The target is an antitoxin from Bacillota.

Target sequence: MKNFNLQKRQLCDIQGRLFELALKNGYDCPAFIKTFMNSHSAIALDDTYDRLQWAGEEYILEELNEESGGLKKAGETYSIEVMYWAGYLYRYWHYYTNESSKEIYKIADAKTVNECWLGFHTLDIEMAIDDLKELYMQKQEEKALSL

Starting nanobody, numbered sequentially along the chain: QVQLVESGGGLVQPGGSLRLSCVASGFTFSPFLFYIMGWFRQAPGKEREGLSRITNGRRGRTSYSDSVKGRFTISRDNAKNTVYLQMNSLKPEDTAVYYCARFEFNLSDTTFKYYWGQGTQVTVSS

The structures and effects described here are a structural model's predictions, plausible but never measured.

## Mutant 1: three aliphatic replacements

The binder's isoleucine 36 goes to leucine, phenylalanine 105 to isoleucine and tyrosine 114 to isoleucine. Ile36, in the CDR1 loop, touches target Asp131. In CDR3, Phe105 rests on target Leu135, while Tyr114 lies against target Leu118 and Gly119 and hydrogen-bonds to the backbone of Glu115 and Cys116.

If tested, this mutant should come out behind its parent sequence, the starting design. The model cannot place it reliably, so no contacts explain the loss.

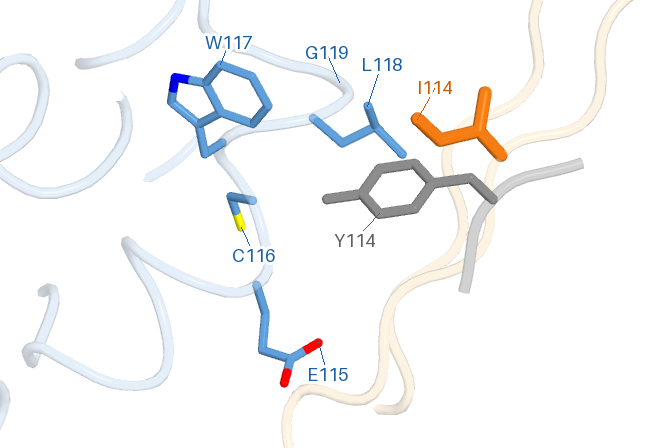
Tyrosine 114 to isoleucine beside target Glu115 through Gly119, with the old side chain gray, the new one orange and the target blue. Each close-up shows one of several predicted models, with close polar atoms joined by dashes; only those that persist from model to model count as bonds in the text.

## Mutant 2: an acid and two leucines

Glycine 57 goes to aspartate, phenylalanine 103 to leucine and tyrosine 114 to leucine. Gly57, in CDR2, has no steady partner, while Phe103 covers target Gly119 and Phe120, next to Tyr114's site.

Predicted engagement of the target falls sharply, and no dependable pose emerges. Removing two aromatic rings from one patch may be responsible, though the added charge could also matter.

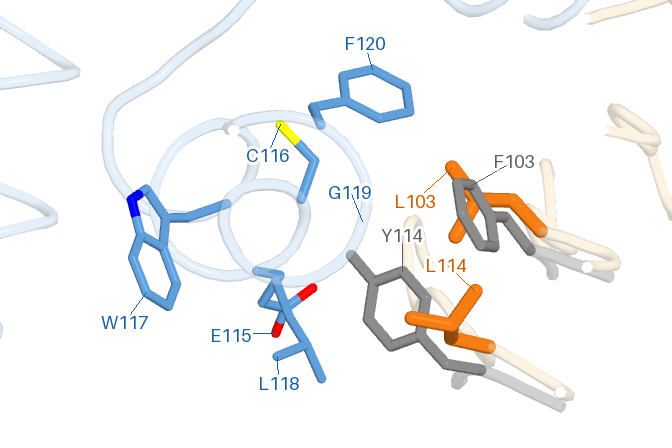
Tyrosine 114 and phenylalanine 103 to leucine, near target Glu115 through Phe120.

## Mutant 3: two phenylalanines

Phenylalanine 32, which has no lasting target contact, goes to lysine. Phenylalanine 105, on target Leu135, goes to isoleucine.

The target is predicted to be bound better, and this mutant becomes the parent sequence. Lys32 forms a salt bridge with target Glu142, Ile105 still touches Leu135, and binder Thr110 moves its hydrogen bond from target Lys111 to Lys139. The new charge pair plausibly helps, but neither mutation is tried alone.

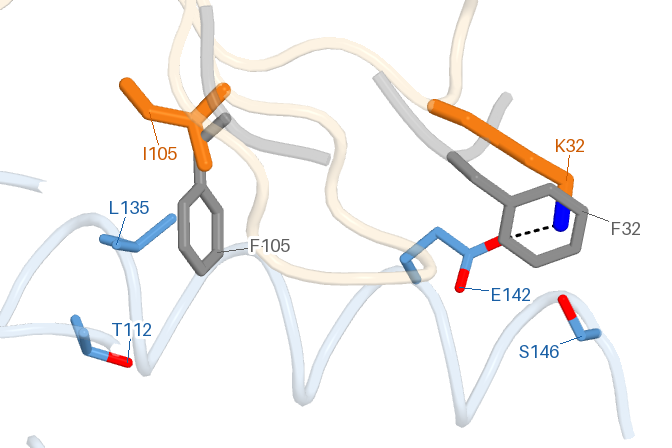
Phenylalanine 32 to lysine and phenylalanine 105 to isoleucine, with target Leu135 and Glu142.

## Mutant 4: leucines at 36 and 112

Isoleucine 36, now touching target Phe120 and Asp131, goes to leucine, as does phenylalanine 112. This CDR3 residue nestles among target Thr112, Glu115, Cys116, Phe120 and Leu135, with a backbone hydrogen bond to Glu115.

In a test, this mutant would be expected to finish far behind the parent sequence. Leu36 keeps both partners, but Leu112 reaches only Glu115. Leucine probably cannot fill the space that the broad ring occupies.

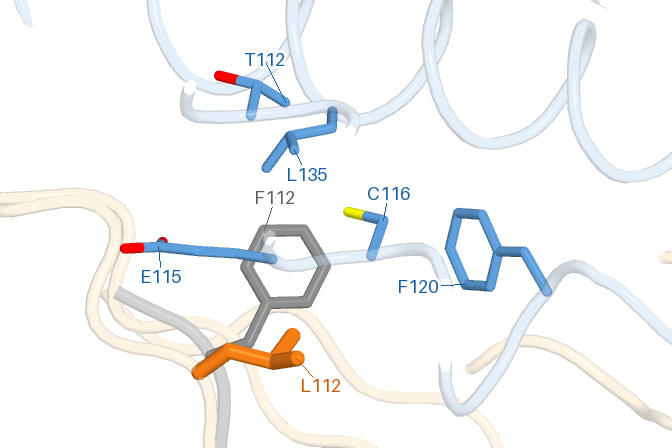
Phenylalanine 112 to leucine among target Thr112, Glu115, Cys116, Phe120 and Leu135.

## Mutant 5: leucines at 103 and 114

Phenylalanine 103 and tyrosine 114 both go to leucine. Together their rings cover target Leu118, Gly119 and Phe120.

Modelled engagement wanes. Leu103 keeps only target Phe120 and Leu114 only Leu118, while binder Phe112 loses its contact with Leu135 and its hydrogen bond. A new salt bridge from binder Asp66 to target Lys2 apparently cannot compensate. Leucine has no hydroxyl, so losing tyrosine's bonds to the target backbone is a likely cost.

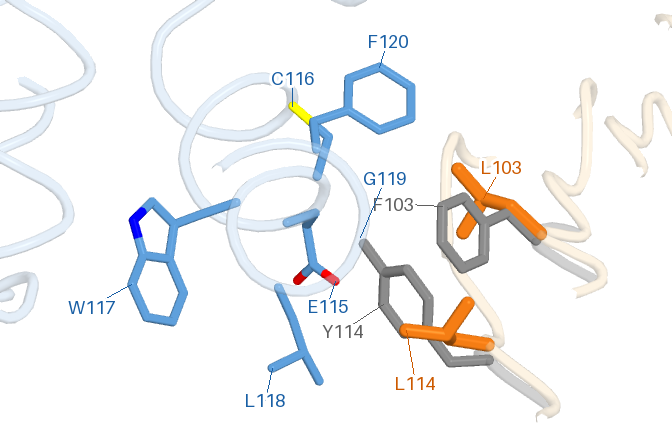
Tyrosine 114 and phenylalanine 103 to leucine, facing target Leu118, Gly119 and Phe120.

## Mutant 6: a hydroxyl and a sulfur

Phenylalanine 34, which lies on target Glu134, Leu135 and Gln138, goes to tyrosine. Phenylalanine 112, in its niche by target Cys116 and Phe120, goes to methionine.

Following these mutations, the target should be bound less well than by the parent sequence. Tyr34 retains only Gln138, and Met112 only Cys116. Flexible methionine seems a poor substitute for a flat ring, although either mutation could contribute.

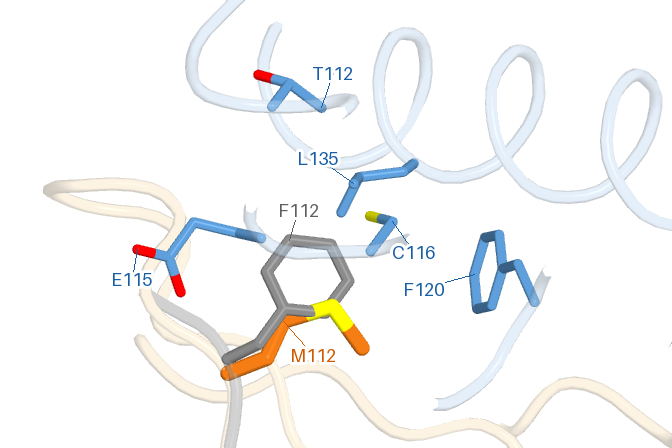
Phenylalanine 112 to methionine, with target Glu115, Cys116, Phe120 and Leu135.

## Mutant 7: threonines out and in

Threonine 55 goes to asparagine, aspartate 109 to threonine and threonine 110 to isoleucine. Thr55 hydrogen-bonds to target Glu134, Asp109 grazes Lys111, and Thr110 touches target Thr112 and bonds to Lys139.

If tested, this mutant is expected to trail the parent sequence. Thr109 makes a backbone hydrogen bond to Lys111 and Ile110 leans on Thr112 and Lys139, but Asn55 hardly reaches Glu134. Binder Lys32 loses its salt bridge and Phe112 loosens. The missing bond at position 55 is one possible cause.

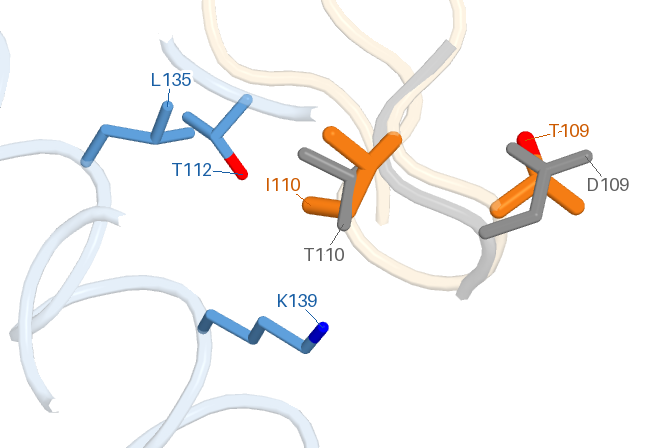
Threonine 110 to isoleucine and aspartate 109 to threonine, near target Thr112, Leu135 and Lys139.

## Mutant 8: serine and arginine

Aspartate 109, just brushing target Lys111, goes to serine. Tyrosine 114, bonded to the target backbone at Glu115 and Cys116, goes to arginine.

Computed engagement drops steeply, leaving no trustworthy pose to inspect. A long, charged side chain may be ill suited to lying against target Leu118 and Gly119.

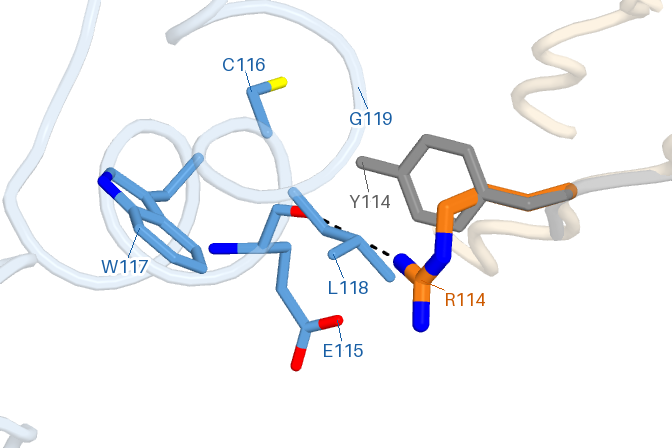
Tyrosine 114 to arginine beside target Glu115 through Gly119.

## Mutant 9: an amide and two smaller side chains

Isoleucine 36 goes to glutamine, isoleucine 105 to valine and tyrosine 114 to leucine. On the target, Ile36 meets Phe120 and Asp131, Ile105 meets Leu135, and Tyr114 covers Leu118 and Gly119.

The target is predicted to be bound far worse than by the parent sequence. Gln36 hydrogen-bonds to Asp131 but leaves Phe120, Val105 stays on Leu135, and Leu114 keeps only Leu118. Binder Phe112 again loosens, suggesting that several losses add up.

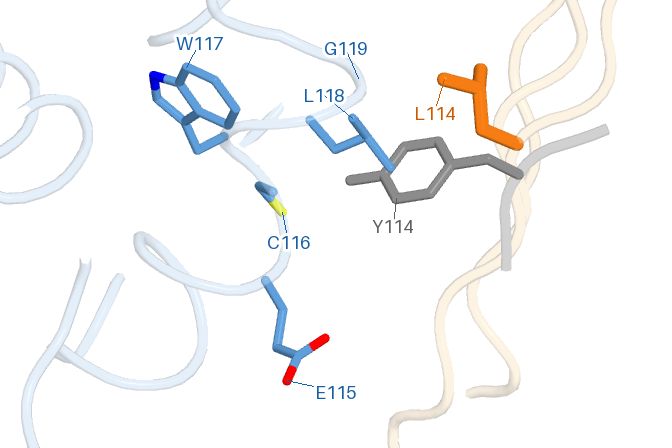
Tyrosine 114 to leucine, with target Glu115 through Gly119.

## Mutant 10: positions 110 and 112

Threonine 110, hydrogen-bonded to target Lys139, goes to isoleucine. Phenylalanine 112, whose reach includes target Phe120 and Leu135, goes to leucine.

Put to the test, this mutant should rank below the parent sequence. Ile110 contacts target Thr112 and Lys139 and adds a backbone hydrogen bond to Lys111, but Leu112 holds only Glu115 and Cys116. Binder Lys32 also loses its salt bridge. As in mutant 4, the missing ring is the likelier culprit.

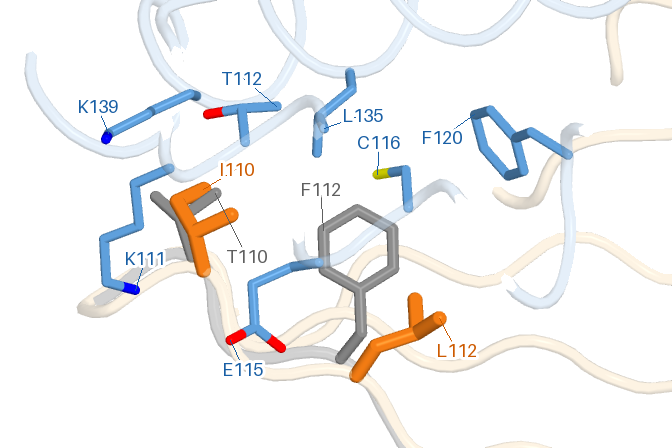
Threonine 110 to isoleucine and phenylalanine 112 to leucine, with target Lys111, Thr112, Phe120 and Lys139.

## Mutant 11: a ring and two arginines

Phenylalanine 34 goes to leucine, arginine 53 to tyrosine and arginine 61 to lysine. Phe34 spans target Glu134, Leu135 and Gln138. Both CDR2 arginines form salt bridges with target Asp131, and Arg61 also pairs with Glu134.

Predicted engagement weakens. Leu34 keeps only Gln138, Tyr53 settles against target Gly119, Phe120 and Leu123, and Lys61 pairs with Asp130 instead. Giving up the original salt bridges, along with that of binder Lys32, probably outweighs the new contacts.

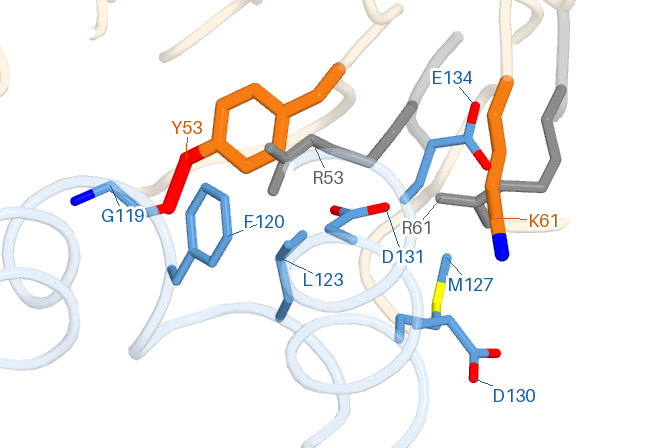
Arginine 53 to tyrosine and arginine 61 to lysine, near target Phe120, Asp130, Asp131 and Glu134.

## Mutant 12: positions 32, 110 and 114

Lysine 32 goes to tyrosine, threonine 110 to valine and tyrosine 114 to lysine. Their polar partners on the target are, respectively, Glu142, Lys139 and the backbone of Glu115 and Cys116.

After these mutations, binding is expected to be much poorer than with the parent sequence. The model finds no convincing arrangement, so the cause is uncertain, but disturbing all these polar links together may be too much.

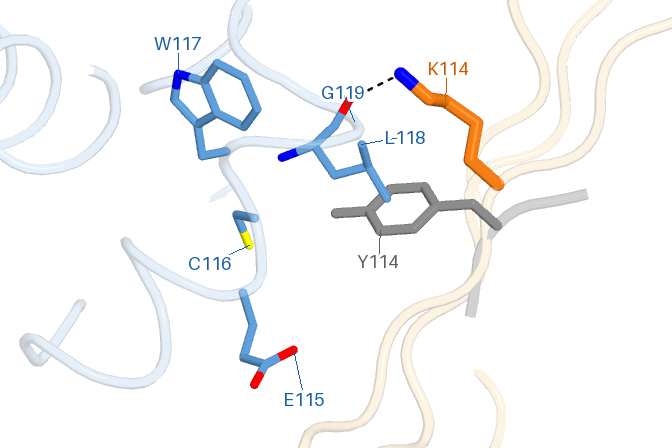
Tyrosine 114 to lysine beside target Glu115 through Gly119.

## Mutant 13: three aromatic replacements

Phenylalanine 103 goes to tryptophan, leucine 107 to tyrosine and tyrosine 114 to phenylalanine. Phe103 and Tyr114 share target Gly119, while Leu107 lies along target Gln138, Lys139 and Glu142.

If tested, this mutant should fall short of the parent sequence. Trp103 keeps the same partners, Tyr107 trades Gln138 and Glu142 for a bond to the Leu135 backbone, and binder Lys32 loses its salt bridge. Phe114 still meets the target, but without hydrogen bonds, hinting that a ring alone is not enough.

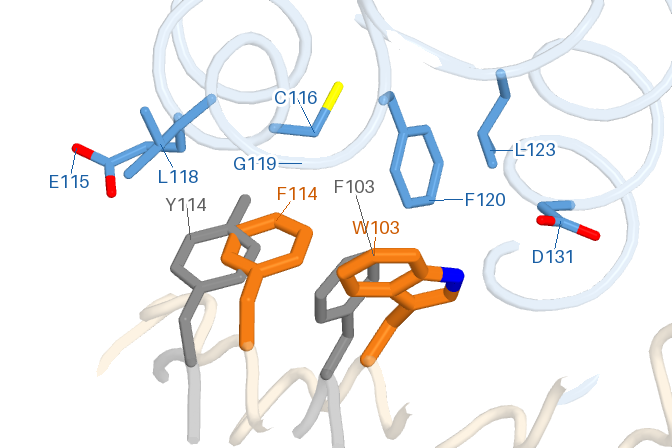
Tyrosine 114 to phenylalanine and phenylalanine 103 to tryptophan, with target Cys116, Gly119 and Phe120.

## Mutant 14: positions 33, 103 and 110

Leucine 33 goes to tyrosine, phenylalanine 103 to leucine and threonine 110 to isoleucine. Leu33 has no regular partner, Phe103 covers target Gly119 and Phe120, and Thr110 meets target Thr112 and Lys139.

Modelled engagement intensifies, and this mutant becomes the parent sequence. Tyr33 grazes target Gln138, Leu103 stays on Phe120, and binder Tyr114 gains a bond to the Gly119 backbone. Ile110 rests on Thr112 and Lys139, with a backbone hydrogen bond to Lys111. Isoleucine may suit lysine's hydrocarbon stem, and the smaller Leu103 may give Tyr114 room, but no single mutation can take the credit.

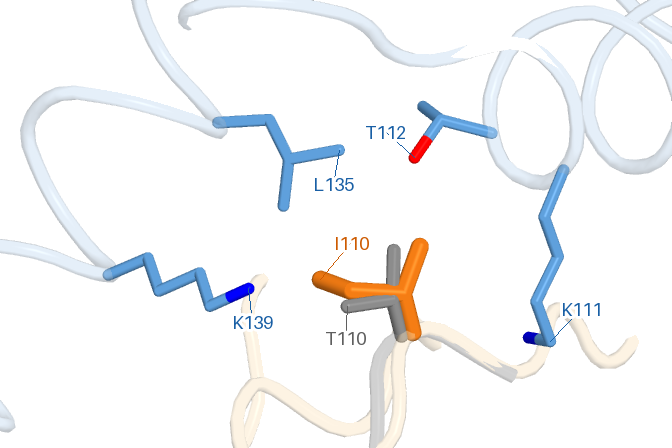
Threonine 110 to isoleucine among target Lys111, Thr112, Leu135 and Lys139.

## Mutant 15: positions 56, 61 and 107

Asparagine 56 goes to tyrosine, arginine 61 to aspartate and leucine 107 to isoleucine. Asn56 skims target Gln138, Arg61 touches target Asp130 and pairs with Glu134, and Leu107 contacts target Gln138, Lys139 and Glu142.

The target is predicted to be bound worse than by the parent sequence. Neither Tyr56 nor Asp61 holds a contact, Ile107 loses Glu142, and binder Thr55 lets go of Glu134. The acidic patch probably repels the new aspartate.

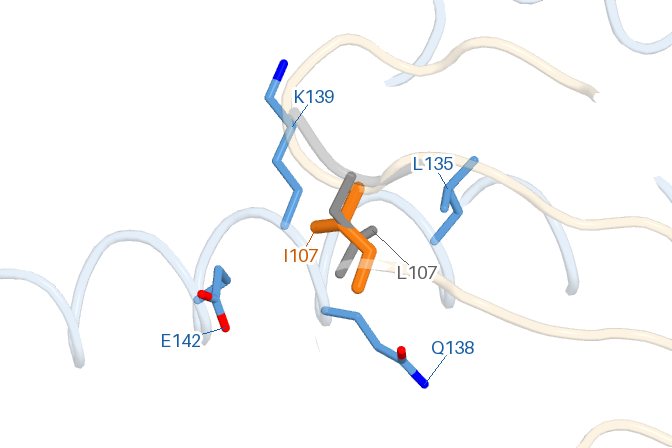
Leucine 107 to isoleucine, with target Gln138, Lys139 and Glu142.

## Mutant 16: moving a negative charge

Serine 108, which has no steady partner, goes to glutamate. Aspartate 109, with a backbone hydrogen bond to target Lys111, goes to threonine.

If tested, this mutant should come out about level with the parent sequence, which stays in place. Glu108 only brushes target Lys139, and Thr109 keeps the bond. A contact made through the backbone presumably depends little on the side chain.

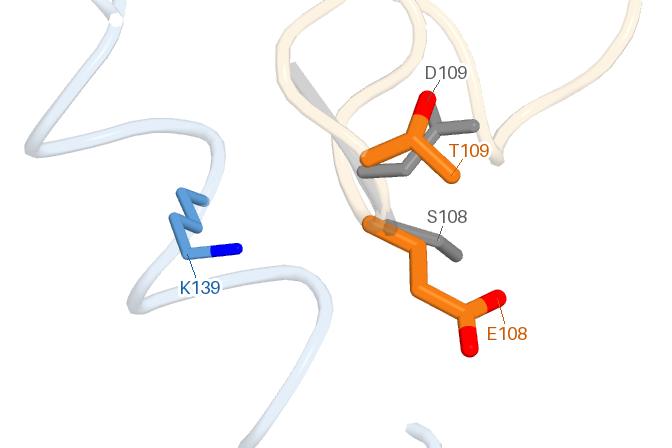
Aspartate 109 to threonine and serine 108 to glutamate, near target Lys139.

## Mutant 17: positions 109 and 114

Aspartate 109, bonded to target Lys111, goes to threonine, and tyrosine 114 goes to leucine. Tyr114 covers target Leu118 and Gly119 and now bonds to the backbone of Glu115 and Gly119.

Predicted engagement declines. Thr109 keeps its bond, but Leu114 touches only Leu118. Since mutant 16 tolerates Thr109, the loss most likely comes from removing tyrosine's ring and hydroxyl.

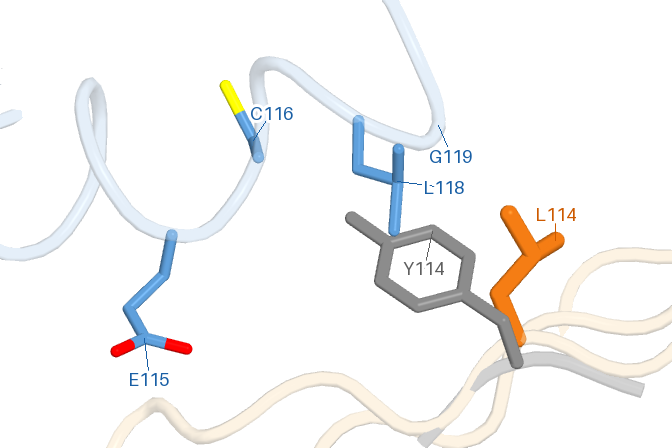
Tyrosine 114 to leucine, with target Glu115, Cys116, Leu118 and Gly119.

## What the target wants

Mutant 14 is the best design overall. It carries phenylalanine 32 to lysine, leucine 33 to tyrosine, phenylalanine 103 to leucine, phenylalanine 105 to isoleucine and threonine 110 to isoleucine. It is predicted to do far better than the start, with moderate confidence in its interface.

Final sequence: QVQLVESGGGLVQPGGSLRLSCVASGFTFSPKYFYIMGWFRQAPGKEREGLSRITNGRRGRTSYSDSVKGRFTISRDNAKNTVYLQMNSLKPEDTAVYYCARLEINLSDITFKYYWGQGTQVTVSS

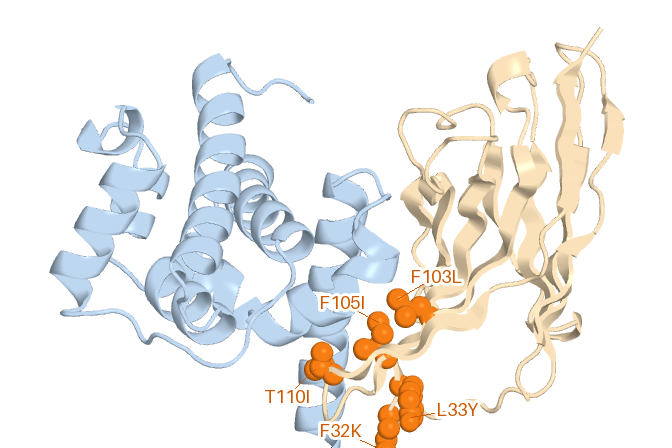
The final complex, with the target pale blue, the binder pale orange and the mutated side chains as orange spheres.

The predictions favor two aromatic anchors in the binder's CDR3: phenylalanine at 112, against target Cys116 and Phe120, and tyrosine at 114, bonding to the target backbone. Every mutant replacing either fares worse, though always alongside other mutations. Around them, aliphatic side chains suffice at 103, 105, 107 and 110, while 108 and 109 tolerate some polar swaps.

They also favor keeping binder Phe34 on target Leu135 and Gln138, and facing acidic Asp131 and Glu134 with binder Arg53, Arg61 and the hydroxyl of Thr55. Lysine at 32 may help, although its salt bridge is not among the final model's steady contacts. The changes to avoid are removing the ring at 112, losing the ring or hydroxyl at 114, and putting a negative charge opposite the target's acidic patch.